# Binding an arginine-rich surface on a MarR family regulator

A surface that combines exposed strand backbone with clustered arginines poses a mixed chemical problem. The backbone offers hydrogen bonds only at close range and in fixed directions, while the long, flexible arginines are costly to take out of water. Such a site, on a MarR family transcriptional regulator from Bacteria candidate phyla, was the target for an antibody Fv. All structures and binding outcomes here came from computational prediction, and none was measured.

The target sequence, possibly a single domain of the protein: MDAPYQLIGQFLREHPDVFCVDCLAKAIEASPSQVSMATQRLLAGEAAFAARLDICSRCARRRMVIRAAA

The starting heavy and light variable domains: VH: QVQLVQSGGGVVQPRRSLRLSCAASGFTLRESAMHWVRQAPGKGLEWVAVILSRRGKIYYADSVKGRFTVSRDNSKNTLYLQMNSLRAEDTSVYYCARDELIELGGEENLIGFGTWGQGTLVTVSS VL: QPVLTQPPSASGSPGQRVTISCSGSSSNIGRDSVNWYQQLPGTAPKLLIYSNNQRFSGVPDRFSGSKSGTSASLAISGLQSEDEAVYYCAAFDDSSSDPLVFGGGTKLTVL

Numbering is sequential along each chain and follows no antibody convention. At the start, CDR-H3 lay along target Arg52 to Ile55, and CDR-H2 reached target Asp17 and the loop around Ser57. The light chain faced target Arg61, Arg62 and Arg63, along with nearby Asp22. Each variant was made from the best design so far and compared with it.

## The heavy chain along the strand and loop

Heavy D99V, in CDR-H3, ranked far lower and was discarded. Heavy Asp99 had only grazed target Ile55, yet the valine variant could not be placed reliably on the target. So slight a contact did not explain the loss, although the aspartate may have supported the loop's shape or its attraction to a positive surface.

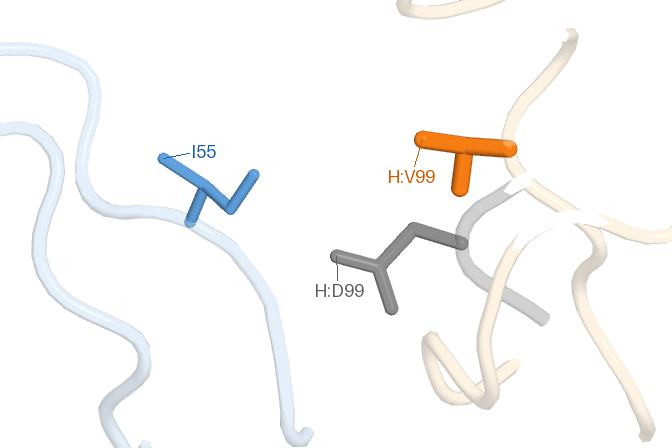
Heavy D99V beside target Ile55, with the old side chain in gray, the new one in orange and the target in blue. These views use one predicted model apiece and draw its polar contacts as dashes; the description keeps to bonds found in a majority of the models.

Heavy I58V+Y59H, in CDR-H2, was predicted to bind more tightly and became the best design so far. Heavy position 58 made no lasting target contact with either side chain. Heavy Tyr59 had hydrogen-bonded to the backbone of target Ser57 and Arg58 and rested against Ala60, and histidine kept the Ser57 and Ala60 contacts. The smaller ring may have suited this loop, but no new contact explained the gain, and neither change was tested alone.

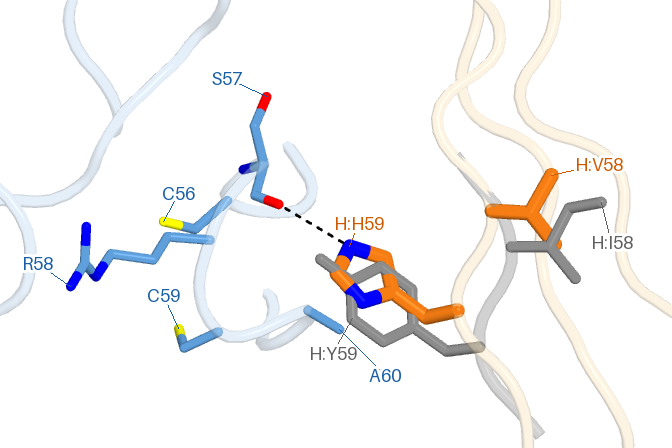
Heavy I58V+Y59H with the target segment from Cys56 to Ala60.

Heavy N109R+L110I, in CDR-H3, was predicted to be neutral and was not kept. Heavy Arg109 still lay against target Leu53 but lacked the asparagine's hydrogen bond to its backbone. Heavy Ile110 preserved the main-chain pairing with target Leu53 and the packing against Asp54 and Ile55, and also reached Arg62. Heavy Glu108 gained bonds to target Arg52 and Leu53, while light Arg31 lost its salt bridge to target Asp22. These gains and losses may have cancelled.

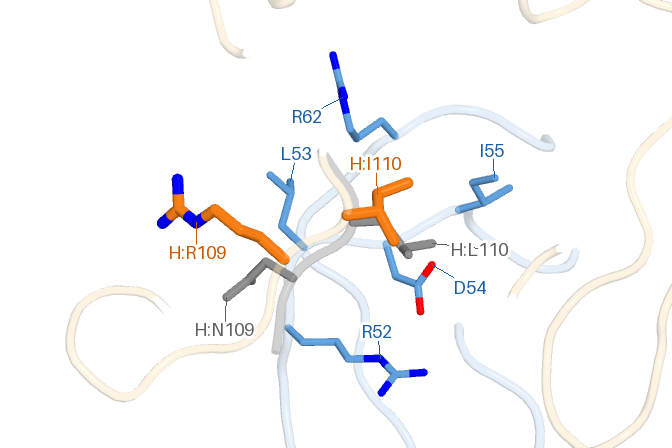
Heavy N109R+L110I with target Arg52 to Ile55 and Arg62.

## The arginine cluster and the loops around it

Light R31Y, in CDR-L1, was expected to reduce affinity and was dropped. Light Arg31 had formed a salt bridge with target Asp22, at the price of sitting near the like charge of target Arg63. Tyrosine packed against Arg63 but left Asp22 unpartnered, apparently a poor trade in this setting.

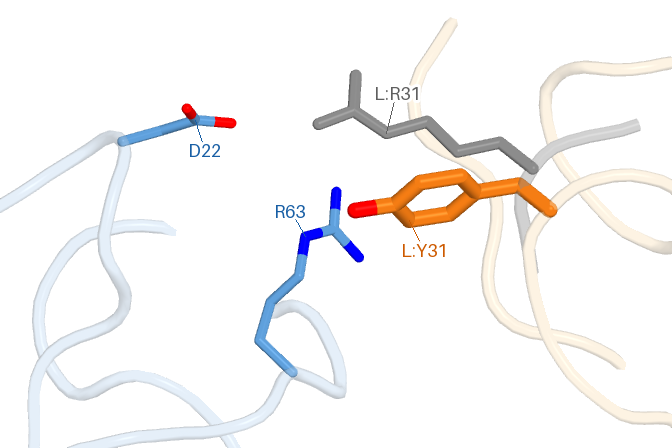
Light R31Y with target Asp22 and Arg63.

Heavy L101S + light D94S ranked higher, and both changes were carried forward. Heavy position 101, in CDR-H3, had no persistent target contact before or after. In CDR-L3, light Asp94 gave up a salt bridge to target Arg63 for a serine that merely brushed Arg61 and Arg63.

Elsewhere, heavy Asp99 gained a salt bridge to target Arg62, heavy Glu107 met target Ala50, and heavy Asn109 met target Arg52, while heavy Leu110 left target Ile55. The benefit may have come from this resettling of CDR-H3, though it could not be assigned to either change.

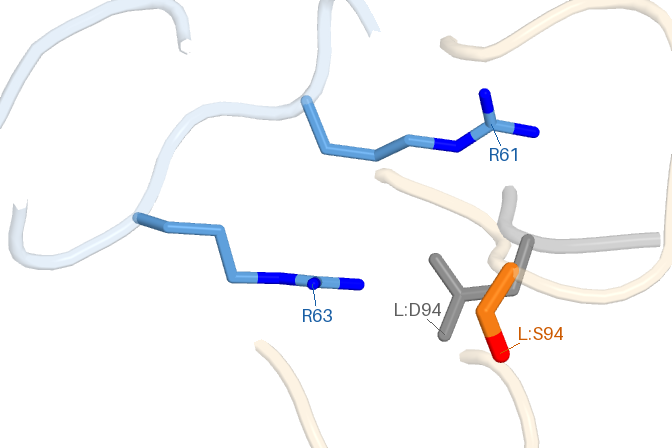
Light D94S with target Arg61 and Arg63.

Light P99M was predicted to be strongly deleterious, so proline stayed. This CDR-L3 residue had nestled against target Ala60 and Arg61, and with methionine no dependable complex emerged. Proline is compact and restricts its own backbone, so a longer, flexible residue may have both loosened the loop and crowded the contact.

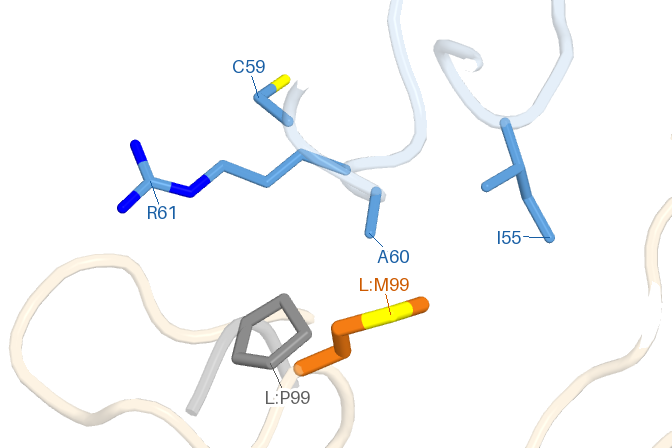
Light P99M with target Ile55, Cys59, Ala60 and Arg61.

Heavy L110G was predicted to diminish binding sharply and was rejected. The leucine had paired its backbone with target Leu53 while its side chain lay against Asp54 and Arg62. With glycine, the binding arrangement became uncertain. Glycine can make the same backbone bond, which suggested that the side chain was needed for packing or for steadying CDR-H3.

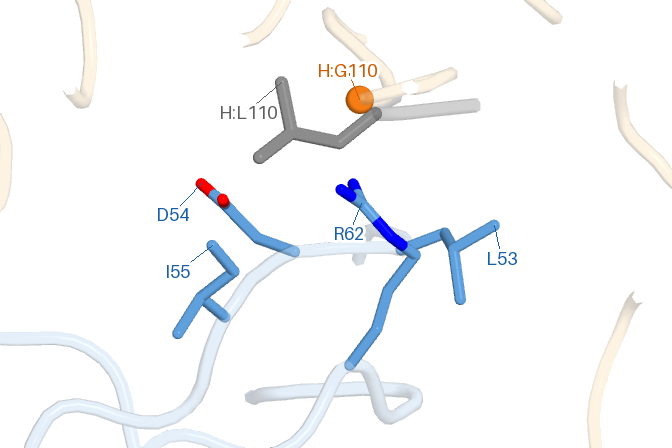
Heavy L110G with target Leu53, Asp54, Ile55 and Arg62.

Light R31W ranked about level with the best design so far and was not adopted. Tryptophan gave up the salt bridge to target Asp22, removed the repulsion with Arg63, and packed against Arg61 and Arg63. Light Asp32 switched its salt bridge from target Arg63 to Arg62, which lost heavy Asp99 as a partner, and heavy Leu110 returned to target Ile55. Broad aromatic rings pack well with arginine, which may have offset the lost charge pairing.

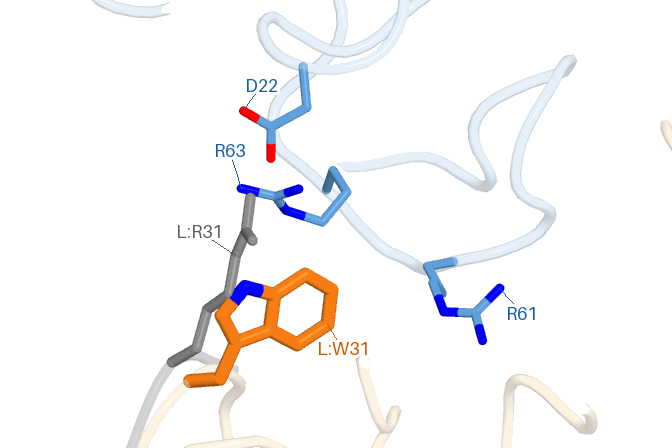
Light R31W with target Asp22, Arg61 and Arg63.

## Around the target strand from Ala50 to Cys56

Heavy L52I + light D98T was predicted to bind more weakly and was set aside. In CDR-H2, heavy Ile52 touched target Ile55 and Ser57 just as leucine had. In CDR-L3, light position 98 remained at the fringe of target Arg61. The contacts did not account for the decline, though the altered branching or the lost negative charge could have contributed.

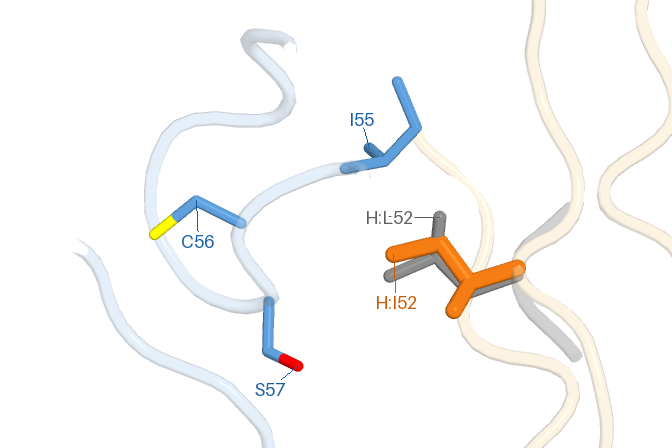
Heavy L52I with target Ile55, Cys56 and Ser57.

Heavy E107M+G112S, in CDR-H3, ranked much lower and went no further. Heavy Glu107 had packed against target Ala50 and Arg52 and formed salt bridges with Arg52 and Arg67, whereas heavy Gly112 had scarcely reached target Arg62. The variant gave no trustworthy bound structure. Methionine could not have replaced those salt bridges, but serine might also have disturbed a backbone shape that needed glycine.

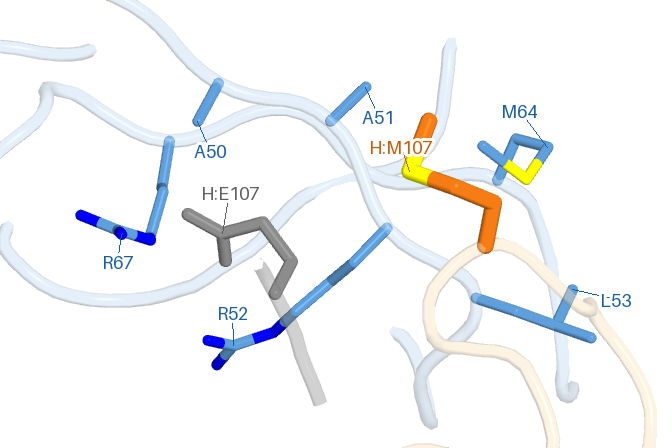
Heavy E107M, with the variant laid onto the earlier design's pose, near target Ala50, Arg52, Leu53 and Arg67.

## CDR-L3 and its neighbours at target Arg61 to Arg63

Light F92D was expected to enhance affinity and became part of the best design so far. The phenylalanine had lain against target Ile55, Arg61 and Arg62. Aspartate kept the arginine contacts and added a hydrogen bond to the Arg62 backbone. Heavy Leu110 shifted its packing from target Arg62 to Ile55, and light Ser94 gained a hydrogen bond to target Arg63. The aspartate formed no salt bridge, so its advantage may have lain in offering a small polar group to exposed backbone.

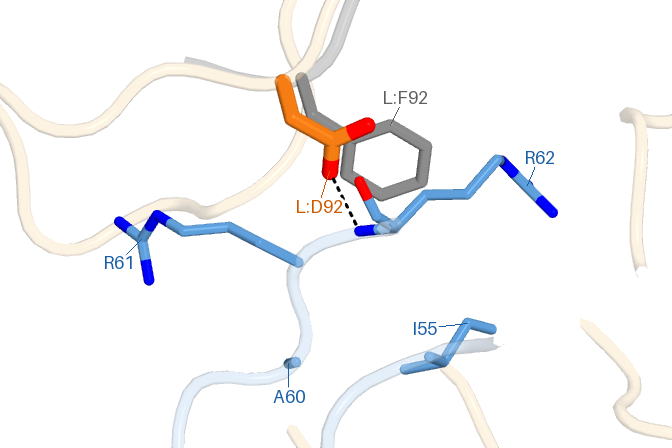
Light F92D with target Ile55, Ala60, Arg61 and Arg62.

Heavy L110F + light S97M was predicted to bind far more weakly and was discarded. Heavy Phe110 touched target Leu53, Asp54, Ile55 and Arg62, but the main-chain hydrogen bond to Leu53 was gone. Heavy Glu107 also lost its salt bridges to target Arg52 and Arg67. Light position 97 only skimmed target Arg61 in either form. The bulky ring plausibly pushed CDR-H3 out of alignment with the strand, although a role for the methionine could not be excluded.

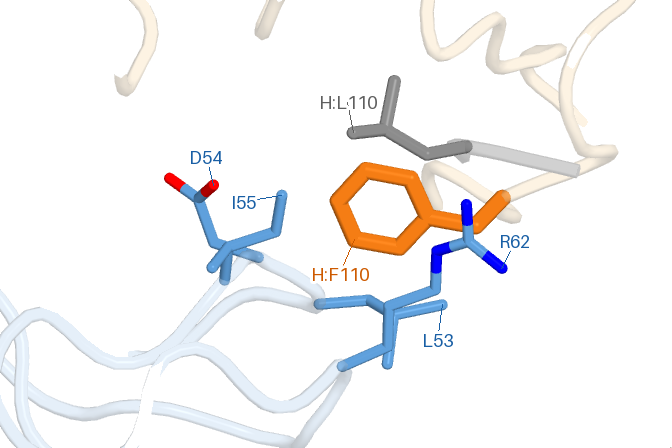
Heavy L110F, with the old binder laid onto the new pose, near target Leu53, Asp54, Ile55 and Arg62.

For light D92N the prediction was neutral, and aspartate was retained. Asparagine kept the hydrogen bond to the backbone of target Arg62 and the packing against Arg61. Its packing against Arg62 lapsed, as did that of heavy Leu110 against target Ile55. Because an uncharged residue of similar shape served equally well, hydrogen bonding probably mattered more here than charge.

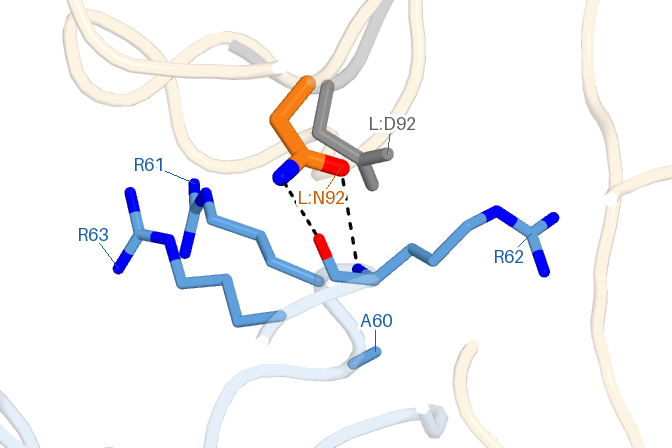
Light D92N with target Ala60 to Arg63.

Light R31Y+S94D left the ranking essentially unchanged and was not carried forward. Light Tyr31 replaced the salt bridge to target Asp22 with a hydrogen bond and packed against Arg63. Light Asp94 exchanged serine's hydrogen bond to target Arg63 for salt bridges with Arg61 and Arg63, but sat near the like charge of Asp22. Tyrosine had ranked lower earlier, also alongside light Asp94, when it made no bond to target Asp22. Its effect therefore seemed to depend on the surrounding interface.

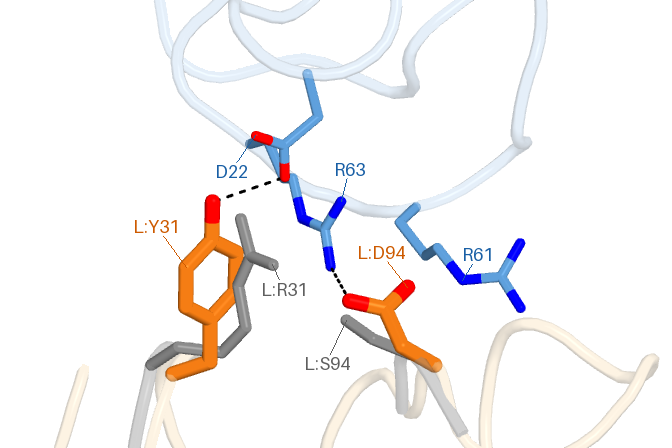
Light R31Y+S94D with target Asp22, Arg61 and Arg63.

Light D92L was expected to reduce affinity greatly and was rejected. Aspartate had packed against target Arg61 and Arg62 and bonded to the Arg62 backbone, whereas the leucine variant found no convincing position on the target. A leucine side chain cannot make that bond. It also lacks the flat aromatic face that may have made the original phenylalanine tolerable among arginines.

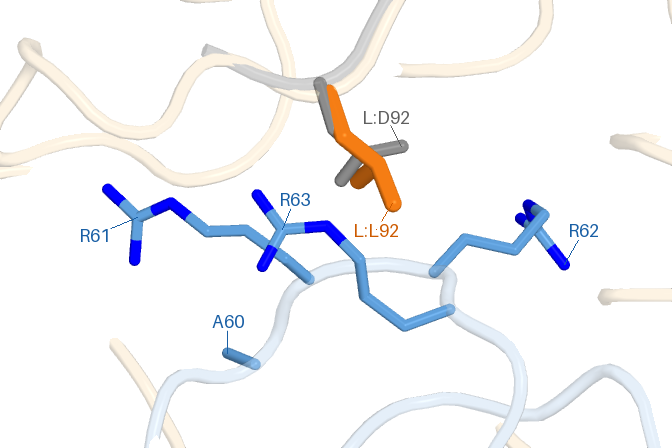
Light D92L, with the variant laid onto the earlier design's pose, near target Ala60 to Arg63.

Light R31K+P99L ranked far below the best design so far and was dropped. Light Lys31 lost the salt bridge to target Asp22 while staying near the positive Arg63. Light Leu99 still touched target Ala60 and Arg61, and light Asp92 even gained salt bridges to target Arg61 and Arg63. Across the interface, however, heavy Lys57 and His59 lost their hydrogen bonds to the backbone of target Ser57, and heavy Arg55 no longer packed against target Pro16. Together with the earlier methionine result, this suggested that light Pro99 helped seat both chains, though the lysine may have shared the blame.

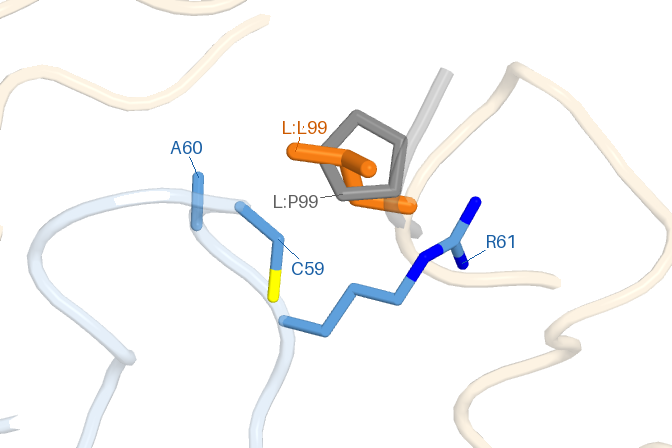
Light P99L with target Cys59, Ala60 and Arg61.

## The interface as a whole

The best design overall carried heavy I58V+Y59H+L101S and light F92D+D94S. It ranked far higher than the start, and its interface was predicted with moderate confidence.

Its sequences: VH: QVQLVQSGGGVVQPRRSLRLSCAASGFTLRESAMHWVRQAPGKGLEWVAVILSRRGKVHYADSVKGRFTVSRDNSKNTLYLQMNSLRAEDTSVYYCARDESIELGGEENLIGFGTWGQGTLVTVSS VL: QPVLTQPPSASGSPGQRVTISCSGSSSNIGRDSVNWYQQLPGTAPKLLIYSNNQRFSGVPDRFSGSKSGTSASLAISGLQSEDEAVYYCAADDSSSSDPLVFGGGTKLTVL

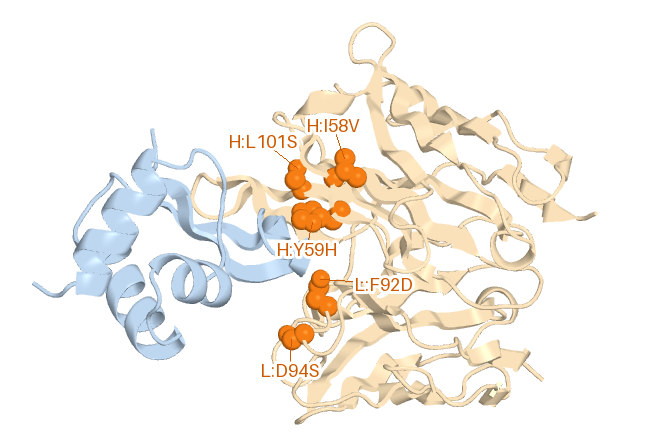
The whole final complex, with the target in pale blue, the binder in pale orange and the side chains that differ from the start as orange spheres.

On the heavy chain, the predictions favored close backbone contact flanked by acidic residues. Heavy position 110 suited a medium aliphatic side chain, leucine or perhaps isoleucine, that preserved main-chain pairing with target Leu53. Heavy Glu107 complemented target Arg52 and Arg67, and heavy Asp99 complemented target Arg62. Heavy Leu52 packed against target Ile55, while heavy Lys57 and His59 supplied hydrogen bonds to the backbone of target Ser57.

On the light chain, they favored proline at position 99 and a small hydrogen-bonding residue, aspartate or asparagine, at position 92. Light positions 31 and 94 were more permissive, accepting arginine or an aromatic ring at the former and serine or aspartate at the latter, depending on context.

The predictions disfavored glycine at heavy 110 and aliphatic replacements at heavy 99 or light 92, as well as longer side chains at light 99. Paired changes also cautioned against a large ring at heavy 110 and removal of the acid at heavy 107. Even on this arginine-rich site, added salt bridges did not rescue a variant that had lost hydrogen bonds to the target's backbone.